The target is a DUF2750 domain-containing protein from Thalassospira.

Target sequence: MSDVASEHPNDNRYREFLQEVGKWEGLWGLFHHGWLLHTHEGQTFCPLFATRDAAQRWGASIRTNHVAGAITLVDVIEHLIPDWQSQNIMAGICPTPALGPVLIRPDKLSAYLLGALKAAMTVQFGRKS

Starting nanobody, numbered sequentially like the target: QVQLVESGGGSVQAGGSLRLSCAASGNTDSIDAIGWFRQGPGKEREGVASIYRRLDLPYYTDSVKGRFTISQDNAKNTIYLQMNSLKPEDTAMYFCAGREKVLGLISGKRGFLYWGRGTQVTVSS

Folding the sequences together gives this model.
Amino acid sequence: MSDVASEHPNDNRYREFLQEVGKWEGLWGLFHHGWLLHTHEGQTFCPLFATRDAAQRWGASIRTNHVAGAITLVDVIEHLIPDWQSQNIMAGICPTPALGPVLIRPDKLSAYLLGALKAAMTVQFGRKS
Amino acid sequence: QVQLVESGGGSVQAGGSLRLSCAASGNTDSIDAIGWFRQGPGKEREGVASIYRRLDLPYYTDSVKGRFTISQDNAKNTIYLQMNSLKPEDTAMYFCAGREKVLGLISGKRGFLYWGRGTQVTVSS
């Protein structure tokens, strides 16, 4: 029996990811002398997470020695996304031990992260501090 | 510490133009965005325009879109606000403000922490 009354699970994870990373203009990956790349069923992706705990749980589930590391959205857009594009690497949003990632093309992720940065500034213009 | 110094204010007739400058000094690498705010007589301070320094990504409040342009000259550590088609309602003290980079691990709060003393812009009808 499917849960057709709720949003698609991948849509929920991706929407919640964008909301969370926009709050502090940063996200989490798994780092050890470079950001982790993971290959599953022939597709290489860089796993990205909204929280430190999510990165740590998934990292443990694949037994990596990479540790959770934070990176700003500006650094992702400026430095990581171009490398992923040139190397045919996807972004893998919020994998869990039970679910594979939401795969997204780097150029599409870049557009969404730029939107998140603009939305964050709109909120800050509404604040006094 | 970061110091921000505004210049370029003055008086102008409606329809005119002014260019504001904000010179940044000190530990400017700690600043990821710089913006302009303004406060008119008896009004609350409001944002006008900002720029993410590394992406050169501008943002404008609706009331100034198409009339104001924010830009930066990284060699001079200076941010500019070109104000065209000025209106009497643009009359305000204009402040340059800088937003510190958040180290990201624990902060959910982002705000402009460094402020200049302001420069007055007066637009007469």

All structures and binding effects here are computed, not measured.

Problem: The starting nanobody is the first reference. It takes Y to F at position 52 and K to P at 109. Its Y52 hydrogen-bonds to target E25 and the L117 backbone and rests on M121, while K109 grazes target R127. Do these mutations make it stickier?

Solution: No, it is predicted to be about equally sticky, so the reference stays. F52 loses the hydrogen bonds but still meets target L117 and M121. P109 settles against target W24 and E25, perhaps compensating.

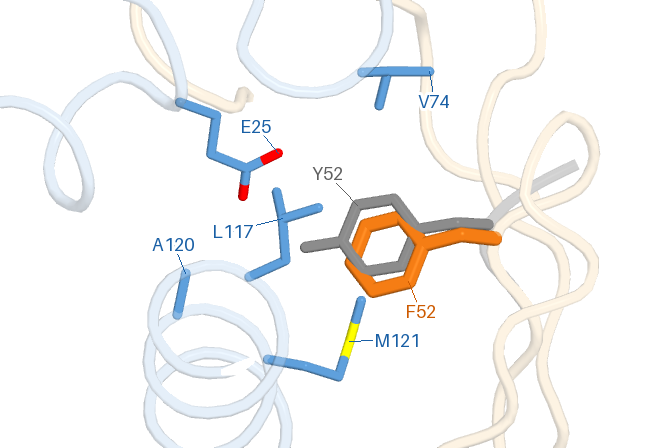
Y to F at 52 near target E25, L117 and M121, with the old side chain gray, the new orange and the target blue. These views use one predicted model apiece and draw its polar contacts as dashes; the discussion ignores those that don't recur across predictions.

Problem: Would you keep or drop a variant with D to E at 32, L to I at 55 and S to Q at 107? D32 lies near the like-charged target E25, L55 rests on target V74 and I77, and S107 brushes target W24.

Solution: Either way; predicted binding hardly shifts, and the reference stands. I55 preserves the hydrophobic contacts, while E32 reaches target V74 but keeps its negative charge beside E25.

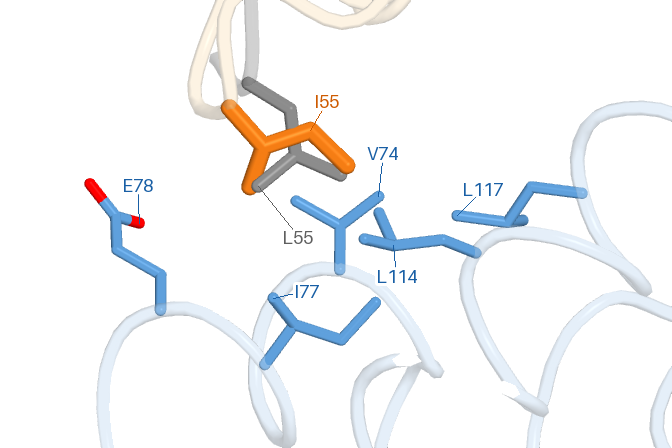
L to I at 55, beside target V74 and I77.

Problem: What's the verdict on S to I at 30 and V to I at 102, where neither original residue steadily touches the target?

Solution: Neutral in the prediction, so neither is kept. I102 reaches target W24, E25 and T72, but added contact brings no evident gain.

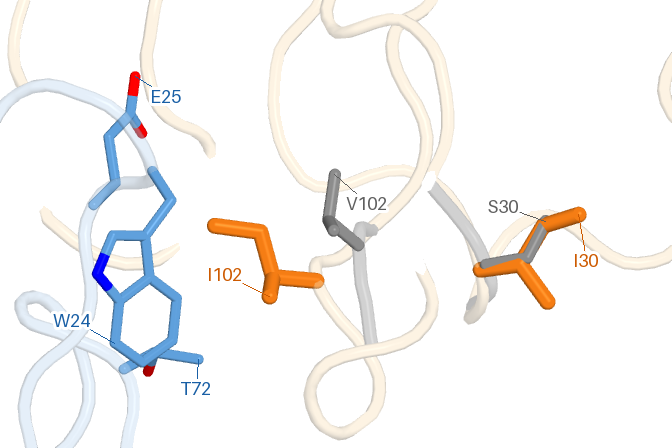
V to I at 102 and S to I at 30, with target W24, E25 and T72.

Problem: Take L to I at 55, R to K at 110 and G to P at 111. L55 lies on target V74 and I77, R110 forms a salt bridge with target E25, and G111 has no steady partner. Would this variant lose grip?

Solution: No, its predicted grip tightens, and it becomes the reference. K110 keeps the salt bridge and adds hydrogen bonds to target Q124 and the W24 backbone. Proline may stiffen this loop, CDR3. I55 keeps the same contacts and appears earlier in a neutral variant, so the other two mutations are likelier contributors.

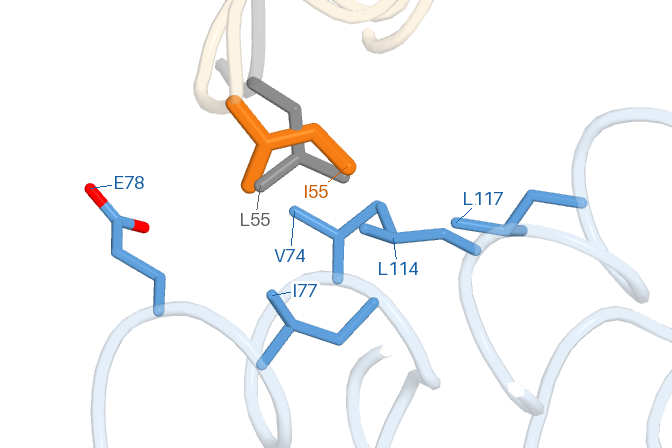
L to I at 55, with target V74, I77 and L114.

Problem: Binder A33, P58 and G104 only graze target M121, K118 and W24, respectively. Do A to S at 33, P to E at 58 and G to I at 104 make the binder stickier?

Solution: No, it is predicted to be less sticky and is dropped. None of the new side chains gains a firm contact, and K110 loses its hydrogen bond to target W24. Replacing proline and glycine may disturb the loops.

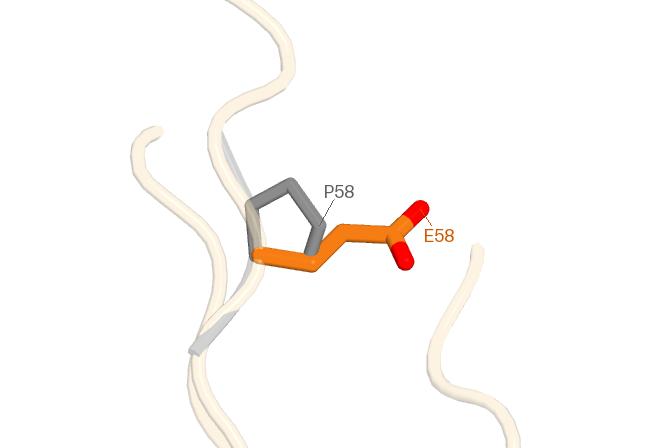
P to E at binder position 58.

Problem: Would you keep Y to W at 52 with K to P at 109? Y52 contacts target E25, L117 and M121, and K109 now leans on target Q124.

Solution: Keep it; predicted binding improves, giving a new reference. W52 gives up tyrosine's hydrogen bonds and lays a larger ring on target L117 and M121, while P109 meets target W24 and E25. Better nonpolar packing may explain the gain, though neither mutation is tested alone.

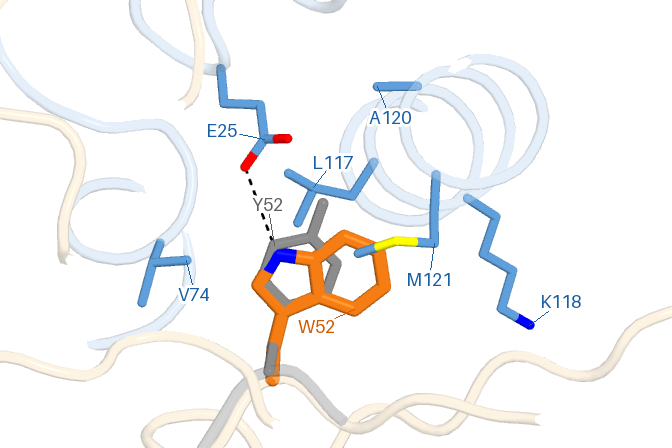
Y to W at 52, near target E25, L117 and M121.

Problem: R54 forms salt bridges with target D75 and E78 and a hydrogen bond with H79. I55 covers target V74 and I77, and L105 covers target W24 and A70. What's the verdict on R to A at 54, I to T at 55 and L to N at 105?

Solution: Unfavourable, with far weaker predicted binding and no reliable placement on the target. Removing a complementary charge and two hydrophobic side chains probably costs too much. The reference stays.

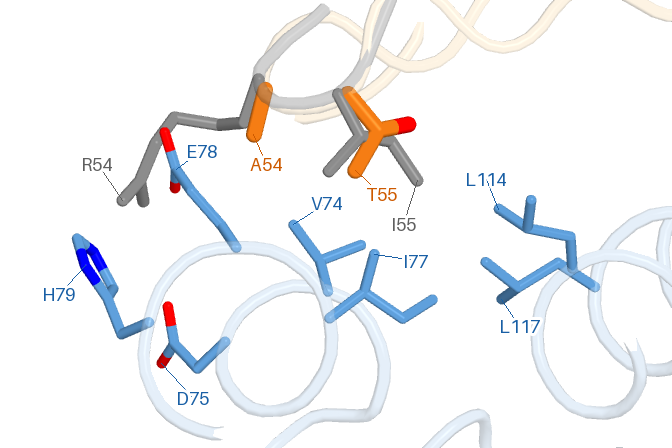
R to A at 54 and I to T at 55, overlaid on the reference pose near target V74, D75, I77 and E78.

Problem: S50 touches target M121 and F125, R99 bonds with target E25 and Q124, and G108 skims target K23 and W24. Would S to R at 50, R to D at 99 and G to R at 108 cost the binder its grip?

Solution: Yes, its modelled grip loosens greatly, and the variant is dropped. D99 puts a negative charge beside target E25. That repulsion may outweigh the salt bridges that binder R50 and K110 gain there.

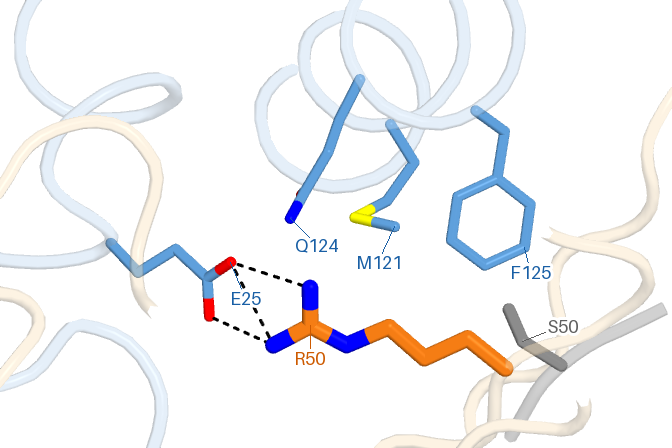
S to R at 50, near target E25, M121 and F125.

Problem: W52 rests on target L117 and M121, V102 grazes target W24, E25 and T72, and G108 skims target K23 and W24. Do W to Y at 52, V to P at 102 and G to P at 108 make the binder stickier?

Solution: No, predicted stickiness is about equal, and the reference stands. Y52 regains its hydrogen bonds and P108 meets target W24, but R99 loses its bond to target Q124. Gains and losses may cancel.

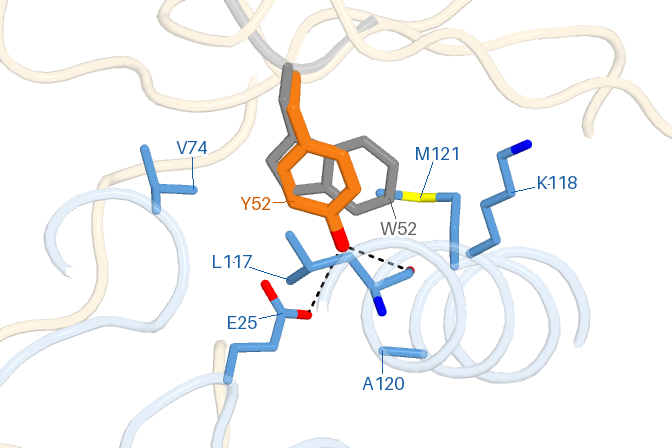
W to Y at 52, with target E25, L117 and M121.

Problem: In CDR3, L105 lies against target W24 and A70, and F112 against target M121 and Q124. Would you keep L to F at 105 with F to I at 112?

Solution: Drop it; predicted binding suffers badly. F105 trades target W24 for W28, I112 loses target M121, and Y59 loses its hydrogen bond to target T122. Both replacements are hydrophobic, so shape probably matters too.

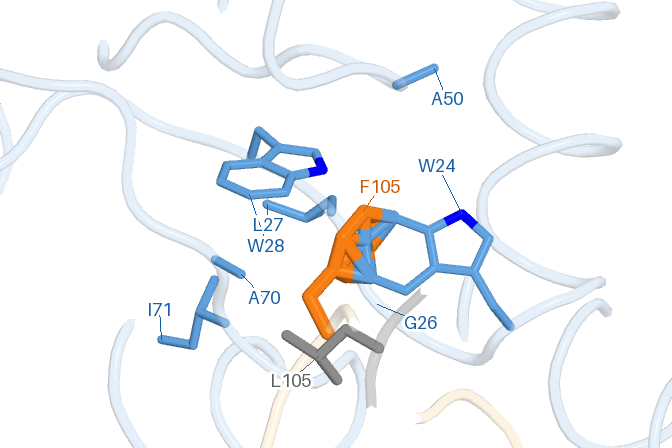
L to F at 105, near target W24, W28 and A70.

Problem: What's the verdict on I to K at 55, Y to L at 59 and G to D at 108? I55 touches target V74 and I77, Y59 spans target K118, M121, T122 and F125, and G108 skims target K23 and W24.

Solution: Strongly unfavourable for predicted binding, with no dependable pose, so the reference stays. Plausible causes are a charge on a hydrophobic patch and the loss of tyrosine's broad ring.

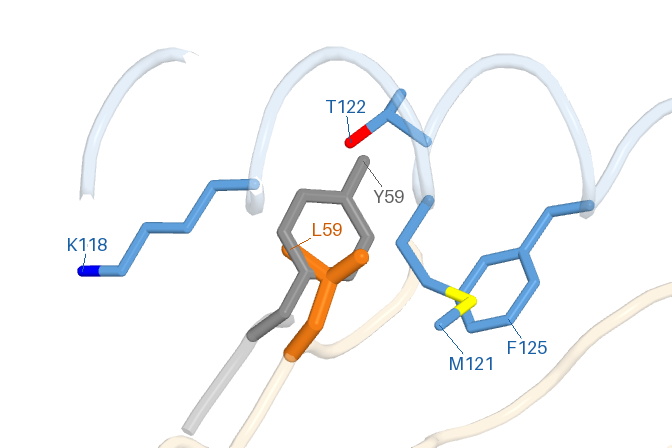
Y to L at 59, with target K118, M121, T122 and F125.

Problem: A33 grazes target M121, S107 has no steady partner, and G108 skims target K23 and W24. Would a variant with A to V at 33, S to Q at 107 and G to P at 108 lose grip?

Solution: No, its predicted grip tightens, making it the reference. V33 presses on target M121, P108 meets target W24, and L105 gains target G26 and L27. Q107 and P108 each appear in earlier neutral variants, which hints that valine helps by filling a gap but does not prove it.

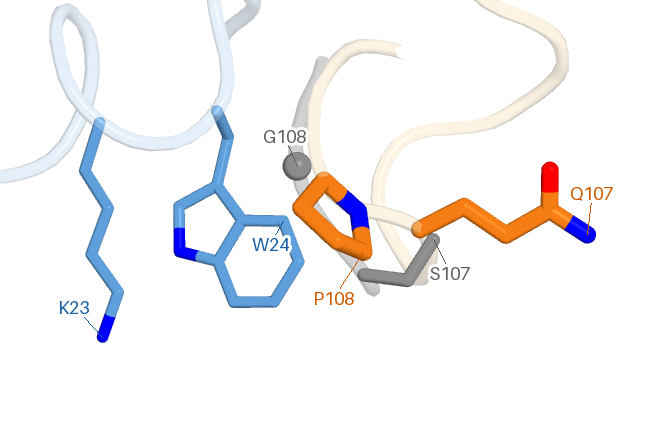
G to P at 108 and S to Q at 107, with target K23 and W24.

Problem: D32 sits near target E25, L57 covers target L114, L117 and K118, and V102 brushes target W24 and T72. Do D to E at 32, L to F at 57 and V to I at 102 make the binder stickier?

Solution: No, it is computed to be about as sticky, and nothing carries forward. E32 gains target V74 and I102 gains target E25 and T72, perhaps offset by F57 losing target L117.

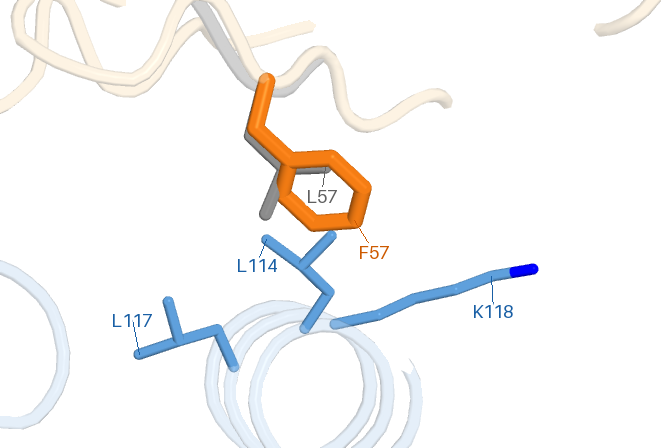
L to F at 57, beside target L114, L117 and K118.

Problem: V33 touches target M121, W52 touches target L117 and M121, and P108 touches target W24. Would you keep V to L at 33, W to F at 52 and P to G at 108?

Solution: Drop them; predicted binding suffers. L33 and F52 retain those partners, but G108 exchanges packing for a backbone hydrogen bond with target K23, and L105 leaves target G26 and L27. A more flexible CDR3 may be responsible.

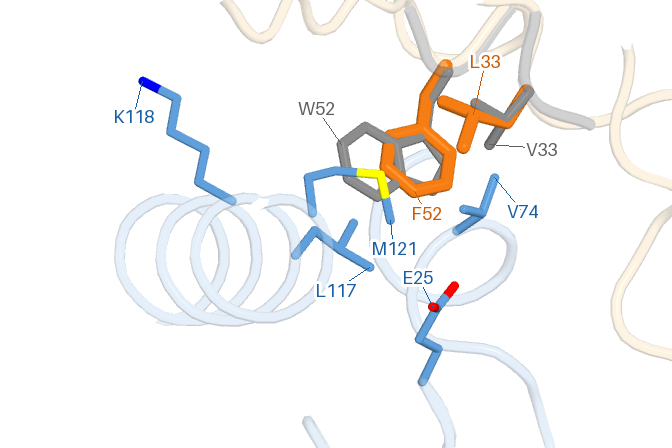
W to F at 52 and V to L at 33, near target V74, L117 and M121.

Problem: R54 pairs with target D75 and E78, R99 pairs with target E25, and V102 brushes target W24 and T72. What's the verdict on R to Y at 54, R to S at 99 and V to M at 102?

Solution: Unfavourable, with much weaker predicted binding, so the reference stays. The salt bridges vanish and the binder shifts, suggesting that the arginines help anchor it.

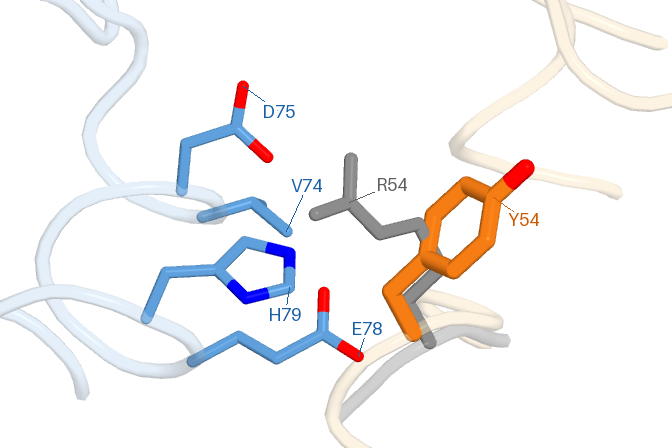
R to Y at 54, with target V74, D75, E78 and H79.

Problem: L57 covers target L114, L117 and K118, while I106 only grazes target W24. Would L to F at 57 with I to D at 106 loosen the grip?

Solution: No, the predicted grip stays about the same, and the reference stands. F57 keeps target L114 and K118. D106 remains marginal to the interface, which may be why its charge is tolerated.

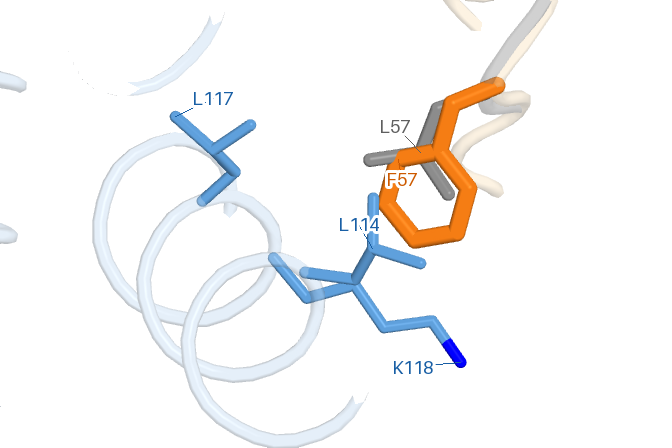
L to F at 57, with target L114, L117 and K118.

Problem: S50 touches target F125, Y59 spans the target helix from K118 to F125 and hydrogen-bonds to T122, and P111 grazes target Q124. Do S to W at 50, Y to F at 59 and P to V at 111 make the binder stickier?

Solution: No, it is predicted to be far less sticky and is dropped. W50 meets target M121 and F125, but F59 retains only target M121. Phenylalanine lacks the hydrogen-bonding hydroxyl, and the bulky tryptophan may also crowd it aside.

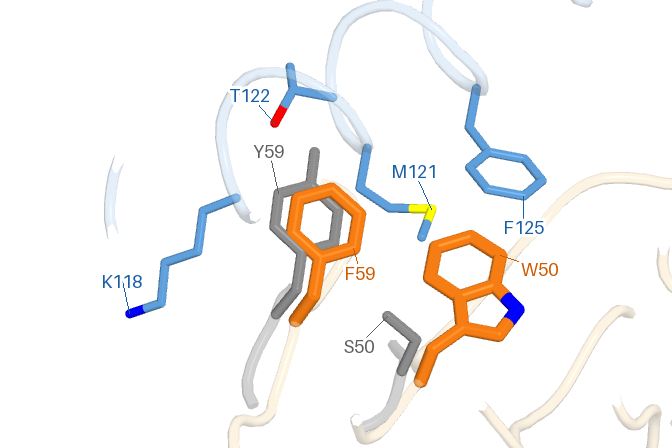
Y to F at 59 and S to W at 50, near target M121, T122 and F125.

The best design carries V33, W52, I55, Q107, P108, P109, K110 and P111, and is predicted to bind far better than the start.

Final sequence: QVQLVESGGGSVQAGGSLRLSCAASGNTDSIDVIGWFRQGPGKEREGVASIWRRIDLPYYTDSVKGRFTISQDNAKNTIYLQMNSLKPEDTAMYFCAGREKVLGLIQPPKPFLYWGRGTQVTVSS

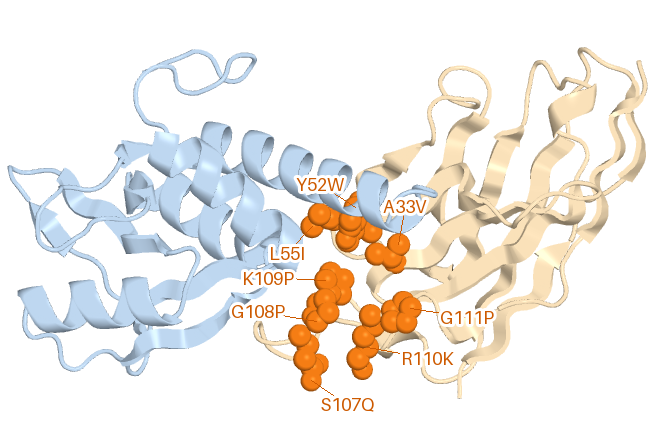
The final complex, with the target pale blue, the binder pale orange and the mutated side chains as orange spheres.

For this target, the predictions favour nonpolar cover over its L114 to F125 helix. The binder supplies a compact hydrophobe at 33, aromatic rings at 52 and 112, leucine or phenylalanine at 57, and a tyrosine at 59 that bonds to target T122, while position 50 stays small. They also favour arginines at 54 and 99 facing target D75, E78 and E25, an aliphatic residue at 55 against target V74 and I77, leucine at 105 against target G26 to W28, and a proline-rich CDR3 beside target W24.

Because the mutations come in groups, the warnings are inferences: avoid removing those arginines, making 99 acidic, making 55 or 105 polar, enlarging 50, or replacing binder Y59 and F112.